# Reshaping a nanobody against a helix-turn-helix regulator

The target is a helix-turn-helix transcriptional regulator from Rhodocyclaceae, possibly one domain of it: MNQTTANNRKSKHNRSPLSLEALYHYRRALGENQSKFWGRFGVTQSGGSRYENGREVPEPTQLLLALRHLGRIDDADLSAARKYLARSARKGA

The starting binder is a nanobody (VHH): EVQLVESGGGLVQAGESLRLSCAASGSTEGIIIRGWYRQPPGKQREGVAAIAIDGGINYAESVKGRFAISKANAKNTVYLQMNSLRPEDTAVYYCKVEDLFRGYWGQGTQVTVSS

Folding the sequences together gives this model.
């Protein structure tokens, strides 16, 4: 909650003078490419790239990112959930 | 939660230097971006410099070559070295830090540059 620049912008695509995106730098600090990082959340490489460039992250994805960031879940938890879903999809298919 | 305390502001003459410090406390391990903003008298707050945890840095054009941002991770502190100060650099300087989805602001420190 800060002074908004959105009301003064002439174009939605103009970047801020200090345009540093937290998601981009969070991933980069882990040393991971977009496919690896975003795949753990069920997000495609191209979807992750858009989020890193300012596209709004859907609330379910925000919750997963927040839980991981807060240490409430870890990568093993995410992997287990993905394996569970993949097994269910094969059975249902 | 993150709490921020700025220091190092003051009154100086044009051409002199100041170094601002911003010490963070609380849940600081999640901070991704640290930065400095300023609000000149009667104007809107504007970005000055920012540094990300992976080392990415950005500056406003008006301060490039004169100001330098740096951090000391062991102290949870970000610095702004301000050289060749000009009267138009007069402002309240605010520290801001960001985790993934939250931003936190300091209360600000006054910098006044007299001619």
């Amino acid at each position: 909650m800060n002074q908004t620049t959105a009301n003064n912008r002439k174009s939605k695509h103009n970047r801020s003078p200090l345009s540093l995106e937290a998601l981009y730098h969070y991933r980069r600090a882990l040393g991971e490419n977009q496919s690896k990082f975003w795949g753990r959340f069920g997000v495609t490489q191209s979807g992750g790239s858009r989020y890193e460039n300012g596209r709004e992250v859907p609330e379910p994805t925000q919750l997963l990112l927040a839980l991981r960031h807060l240490g409430r879940i870890d990568d093993a938890d995410l992997s287990a959930a993905r394996k569970y879903l993949a097994r269910s999809a094969r059975k249902g298919a | 939660e993150v709490q921020l305390v700025e220091s190092g502001g003051g009154l100086v003459q044009a051409g002199e230097s100041l170094r601002l410090s911003c010490a963070a406390s609380g849940s600081t391990e999640g901070i991704i971006i640290r930065g400095w903003y300023r609000q000149p008298p009667g104007k809107q707050r504007e970005g000055v410099a920012a540094i990300a945890i992976d080392g990415g840095i950005n500056y406003a054009e008006s301060v490039k070559g004169r100001f330098a941002i740096s951090k000391a991770n062991a102290k949870n502190t970000v610095y702004l070295q301000m050289n060749s100060l000009r009267p138009e650099d007069t402002a309240v300087y605010y520290c801001k830090v960001e985790d993934l989805f939250r931003g936190y602001w300091g209360q600000g420190t006054q910098v006044t540059v007299s001619s």

Residues are numbered sequentially along each chain, with no antibody numbering scheme. All structures and outcomes here come from computer prediction, and none from experiment.

The site spans two helical stretches of the target, A22 to A29 and Q62 to H69, plus a loop carrying L18. The binder's CDR1 lays I32 against target A22, H25 and Y26, while CDR2 hydrogen-bonds to target H25 through D54. In CDR3, L100 and F101 cover a largely nonpolar patch around target L65. Each mutant is compared with the current lead, initially this starting design.

## I33→P + I53→V

The mutant I33→P + I53→V ranks far lower. In the lead, binder I33 rests on target L20 and A22, and I53 on A29; the mutant has no reliable docked structure. Proline removes a backbone NH and may distort CDR1, though the two effects cannot be separated.

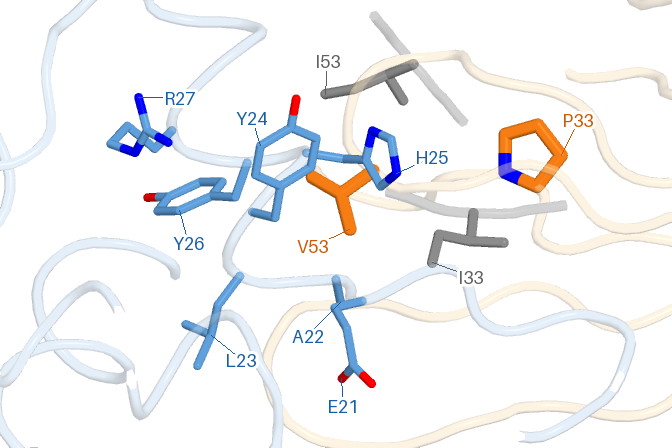
I33→P and I53→V overlaid on the earlier pose near target E21 to R27, with old side chains gray, new ones orange and target residues blue. Only one of the repeated predictions is pictured each time, with dashes for its possible hydrogen bonds; the text goes by what most predictions agree on, which may be fewer bonds.

## I32→Y

Replacing binder I32 with tyrosine is predicted to be severely damaging. The isoleucine fits against target A22, H25 and Y26, whereas the mutant cannot be placed with confidence. A long, rigid ring probably overfills this spot on the helix.

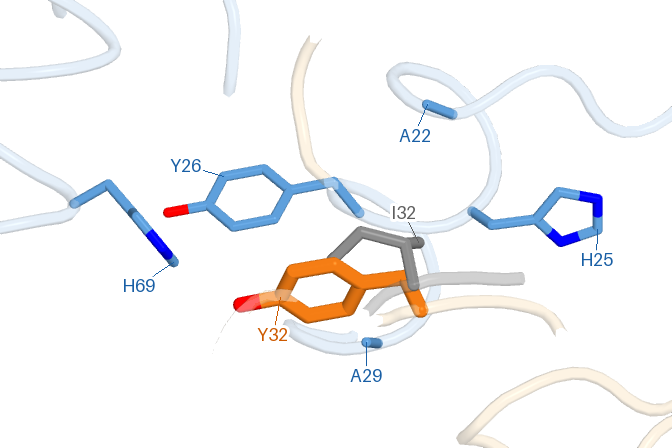
I32→Y beside target A22, H25, Y26, A29 and H69.

## E98→L

E98→L is predicted to be tolerated, ranking about level. Binder E98 has no stable contact, while leucine reaches target A22. The binder shifts, and its L100 gains target L18 and a backbone hydrogen bond with S19 but loses L65. These changes may cancel, and the lead stays.

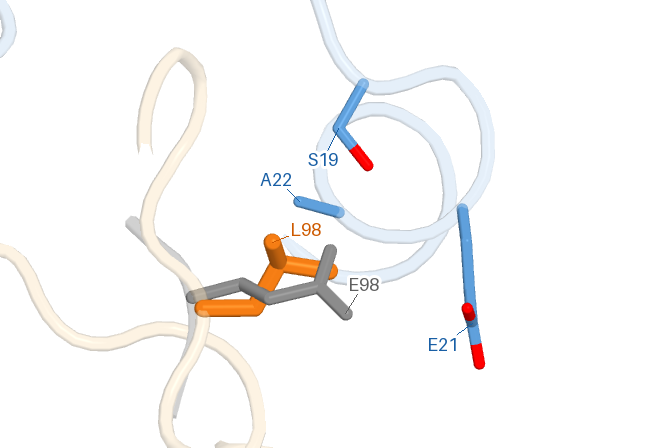
E98→L near target S19, E21 and A22.

## G30→D + I33→P + F101→N

Together, G30→D + I33→P + F101→N rank much lower, and no dependable pose emerges. In the lead, binder G30 makes a backbone hydrogen bond to target H69, and F101 lies on Q62 and L65. Lost backbone freedom at 30, proline at 33 or a small polar group replacing the ring could each be responsible.

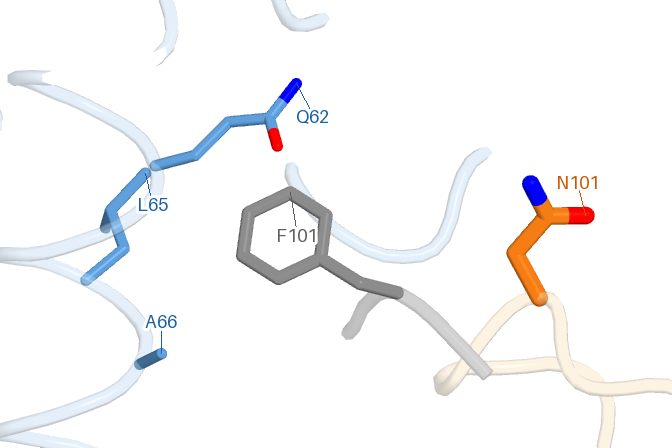
F101→N overlaid on the earlier pose, with target Q62, L65 and A66.

## R102→S

R102→S ranks higher and becomes the current lead. Neither side chain holds a steady contact with the target. The binder resettles, bringing its I33 onto target H25 and its L100 onto L18, with a backbone hydrogen bond to S19. E98→L makes the same gains without ranking higher, so they are an incomplete explanation. Shedding a positive charge may suit the target's basic N-terminal region.

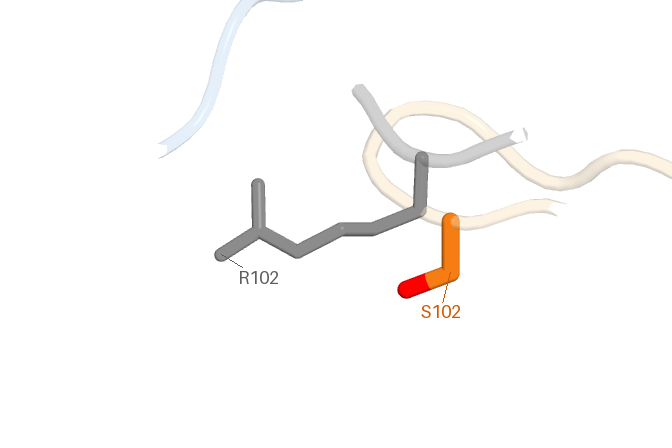
R102→S, with no target residue near enough to draw.

## I33→V + G103→Q

The pair I33→V + G103→Q is predicted to be damaging. Binder I33 now sits against target E21, A22 and H25, which the shorter valine only grazes. Glutamine adds a contact with target N14 where glycine has none, apparently too little to compensate.

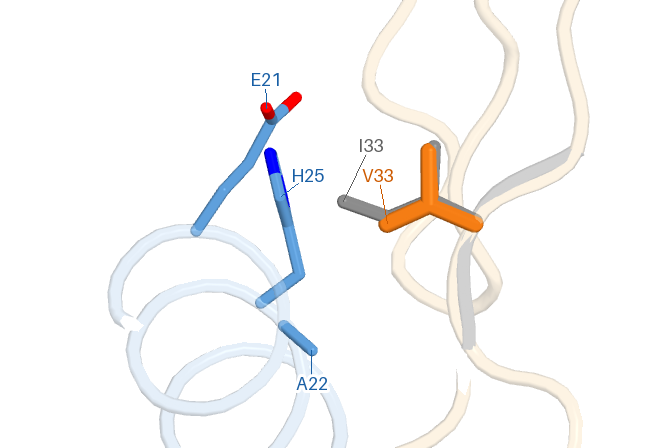
I33→V beside target E21, A22 and H25, with the old binder superposed on the new pose.

## I33→V + E98→L

With I33→V + E98→L, the design ranks far lower. Valine keeps only target H25, and leucine exchanges a faint contact with S19 for packing on A22. As the binder moves, its L100 loses target L18, A22 and the S19 hydrogen bond. A replacement tolerated earlier is evidently not assured in a new combination.

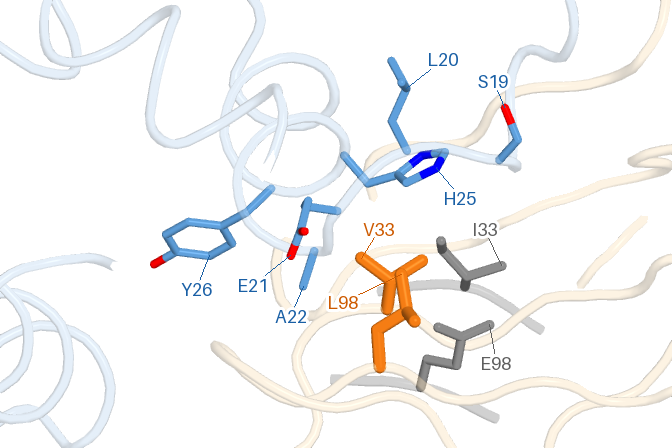
I33→V and E98→L near target S19 to A22, H25 and Y26.

## I33→V + G56→A + G103→Q

The mutant I33→V + G56→A + G103→Q ranks lower. Valine settles on target L20 and A22, alanine brushes L20 and H25, and glutamine finds no lasting partner. In the shifted pose, binder A50 and N58 engage target L18, but L100 again loses L18, A22 and the S19 bond, seemingly a poor exchange.

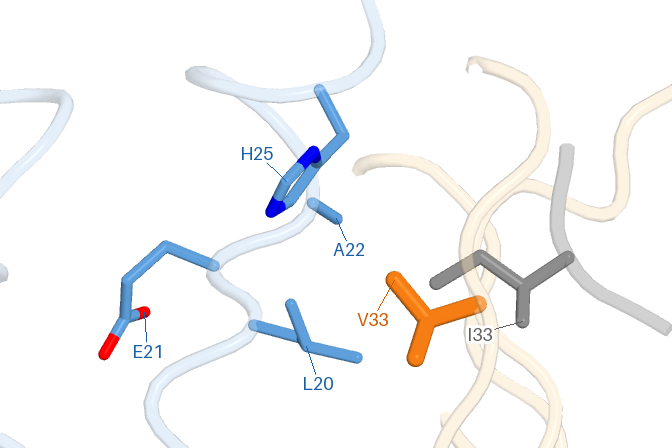
I33→V with target L20, E21, A22 and H25.

## G56→A + G103→Q

G56→A + G103→Q, with I33 intact, is also predicted to be damaging. Alanine adds only a glancing contact with target L20, and glutamine nothing steady. Binder I33 slides from target H25 to L20, and L100 gives up L18 and the S19 bond. Valine is therefore not needed for this displacement.

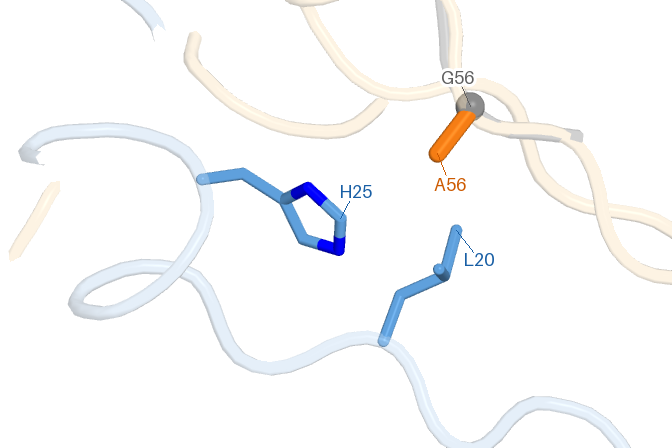
G56→A near target L20 and H25, with the old binder superposed on the new pose.

## E29→S + G56→A + G103→Q

The combination E29→S + G56→A + G103→Q is predicted to be advantageous, and all three carry forward. Binder positions 29 and 103 lack steady contacts before and after, and A56 skims target H25 as glycine does. Only E29→S separates this mutant from the previous one, so it makes the difference in this background. The contacts do not reveal why; an indirect effect on CDR1 is possible.

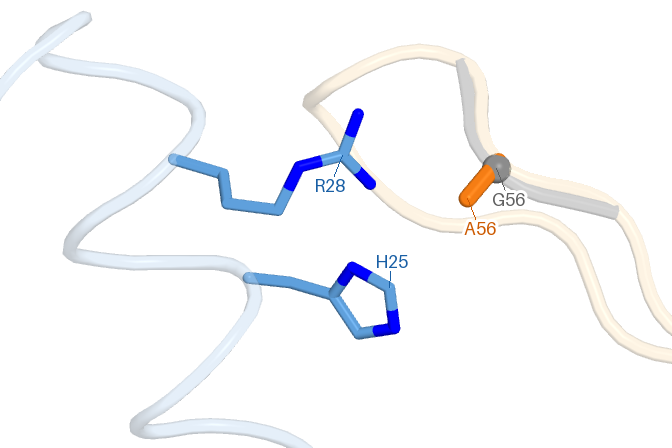
G56→A near target H25 and R28, with the old binder superposed on the new pose.

## G30→P + D54→R

G30→P + D54→R ranks far below the lead. Proline still touches target H69 but loses glycine's backbone hydrogen bond. Binder D54 hydrogen-bonds to target H25 and forms a salt bridge with R28; arginine loses both and keeps only A29. Positive charge probably suits this basic patch poorly, and new contacts from binder S29 and D99 to target H69 bring no rescue.

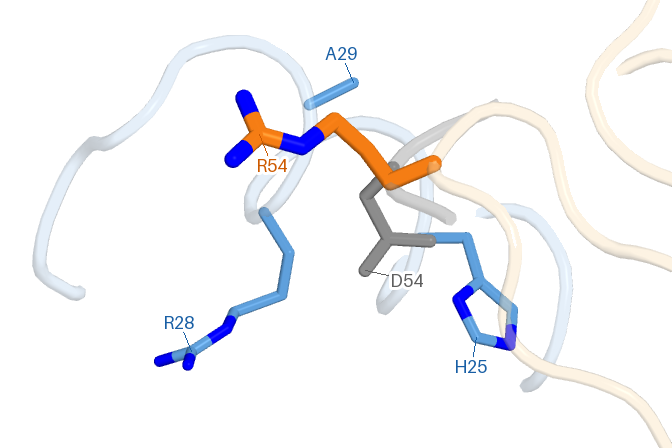
D54→R facing target H25, R28 and A29.

## I33→N + A52→S + Y104→F

I33→N + A52→S + Y104→F is predicted to be damaging. Serine adds a hydrogen bond to target H25 and phenylalanine picks up H13. However, asparagine hardly reaches E21, A22 and H25, and binder I53 leaves target A29. The lost nonpolar packing may outweigh the additions.

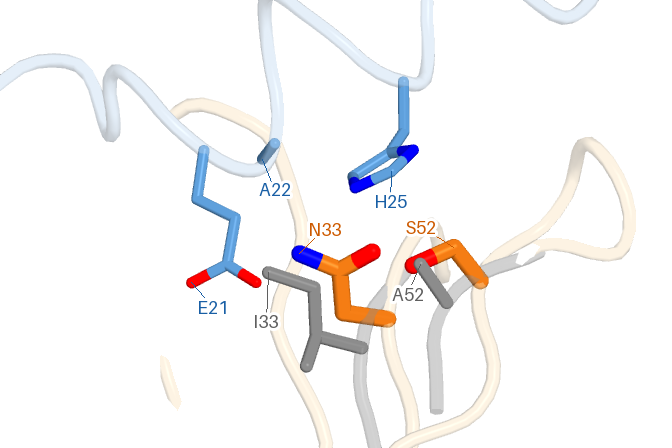
I33→N and A52→S beside target E21, A22 and H25.

## L100→I

Exchanging binder L100 for isoleucine ranks lower. Isoleucine retains target L18, L23, Y26 and the S19 backbone bond, but loses A22 and H69 as the pose adjusts. The two are equal in size, so leucine's branch point, farther from the backbone, likely fits this patch better.

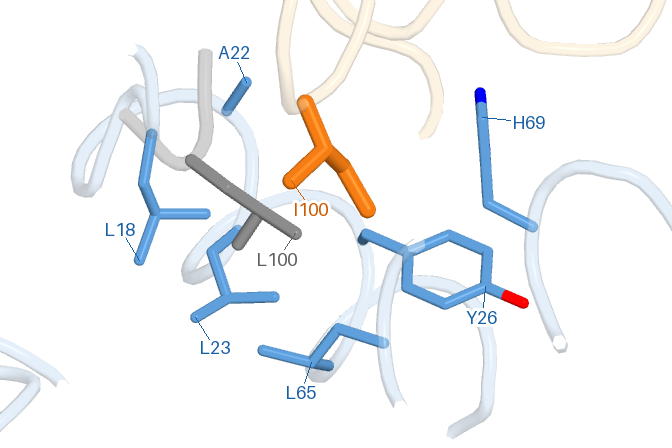
L100→I among target L18, A22, L23, Y26, L65 and H69.

## I33→V + A52→F

The mutant I33→V + A52→F ranks higher and takes over as the current lead. Binder A52 touches only target H25, whereas phenylalanine spans S19, A22 and H25. Valine packs on S19 and A22, leaving E21 and H25. The binder repositions: Y37 hydrogen-bonds to target S16, A50 meets L18 and A56 presses on H25, while I32 and I53 shed some contacts.

Every earlier mutant containing I33→V ranks lower, so the smaller residue may work here by making room for the ring. A52→F is not tested alone, and the credit belongs to the pair.

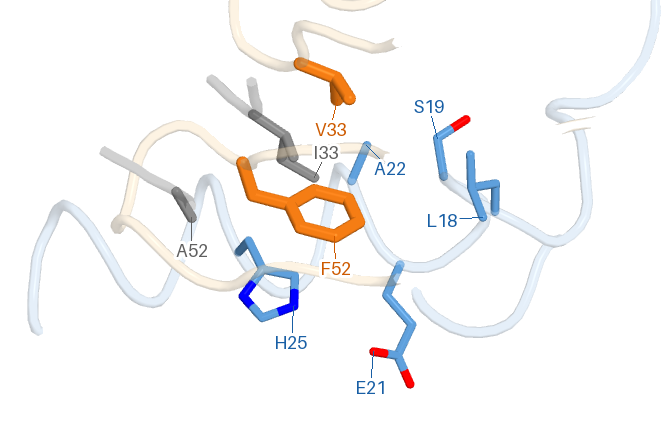
I33→V and A52→F with target L18, S19, E21, A22 and H25.

## N58→E + E98→D

N58→E + E98→D is predicted to be strongly damaging. Binder N58 hydrogen-bonds to the backbone of target L18; glutamate loses this bond and brings negative charge close to target E21. In this lead, binder E98 forms a salt bridge with target R15 and a hydrogen bond to S19. Aspartate keeps the charge but makes neither, presumably because it is too short.

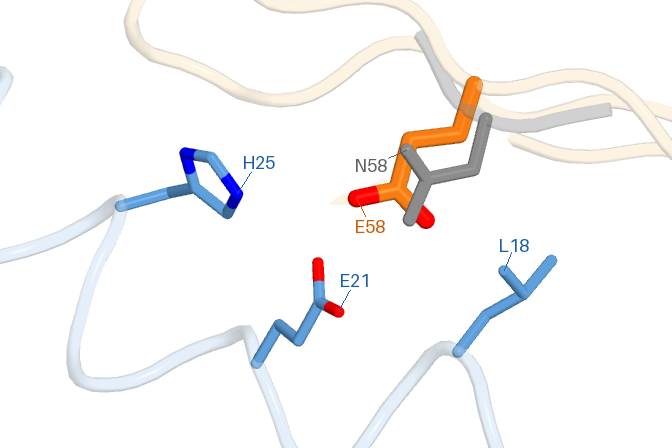
N58→E near target L18, E21 and H25.

## L100→E + Y104→S

Combining L100→E + Y104→S ranks far lower, with no trustworthy pose. Binder L100 lies against target Y26, L65 and H69, while Y104 only brushes N8. Burying a carboxylate in that largely nonpolar patch is the likelier cause, though losing the tyrosine could also unsettle the nanobody.

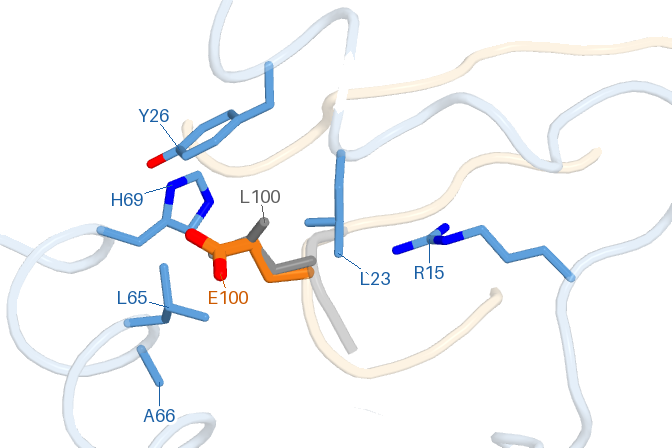
L100→E overlaid on the earlier pose, with target R15, L23, Y26, L65, A66 and H69.

## The resulting design

The best design carries E29→S + I33→V + A52→F + G56→A + R102→S + G103→Q. It ranks far higher than the start, and its interface is predicted with confidence.

Its sequence is: EVQLVESGGGLVQAGESLRLSCAASGSTSGIIVRGWYRQPPGKQREGVAAIFIDGAINYAESVKGRFAISKANAKNTVYLQMNSLRPEDTAVYYCKVEDLFSQYWGQGTQVTVSS

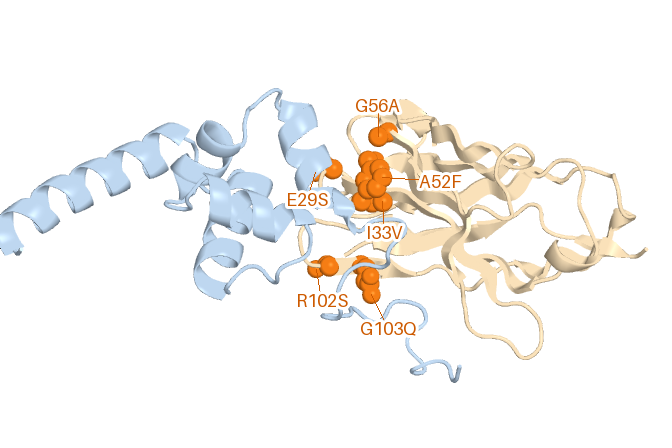
The whole final complex, with the target pale blue, the binder pale orange and side chains that differ from the start as orange spheres.

## What this target wants from a binder

The predictions favor a nonpolar center of closely matched shape. Binder I32 supplies a compact aliphatic side chain for target A22 and Y26, L100 a leucine for Y26, L65 and H69, and F101 a ring for V57, Q62 and L65. An aromatic residue at binder 52, paired with valine at 33, covers target S19, A22 and H25.

Around this center, the models favor polar groups with the right charge and reach: binder D54 for target H25, N58 for the L18 backbone, and E98 for R15 and S19. Binder G30 and D99 hydrogen-bond to target H69, Y37 to S16 and Q103 to S11, while the backbones of D99 and L100 hold R15. Serines at binder 29 and 102 are favored despite making no steady contact.

The clearest replacements to avoid are tyrosine at binder 32 and isoleucine at 100, each predicted to be damaging alone. Evidence from combinations also argues against proline in CDR1, small polar residues at 33 or 101, positive charge at 54, negative charge at 58 or 100, and a shortened acid at 98.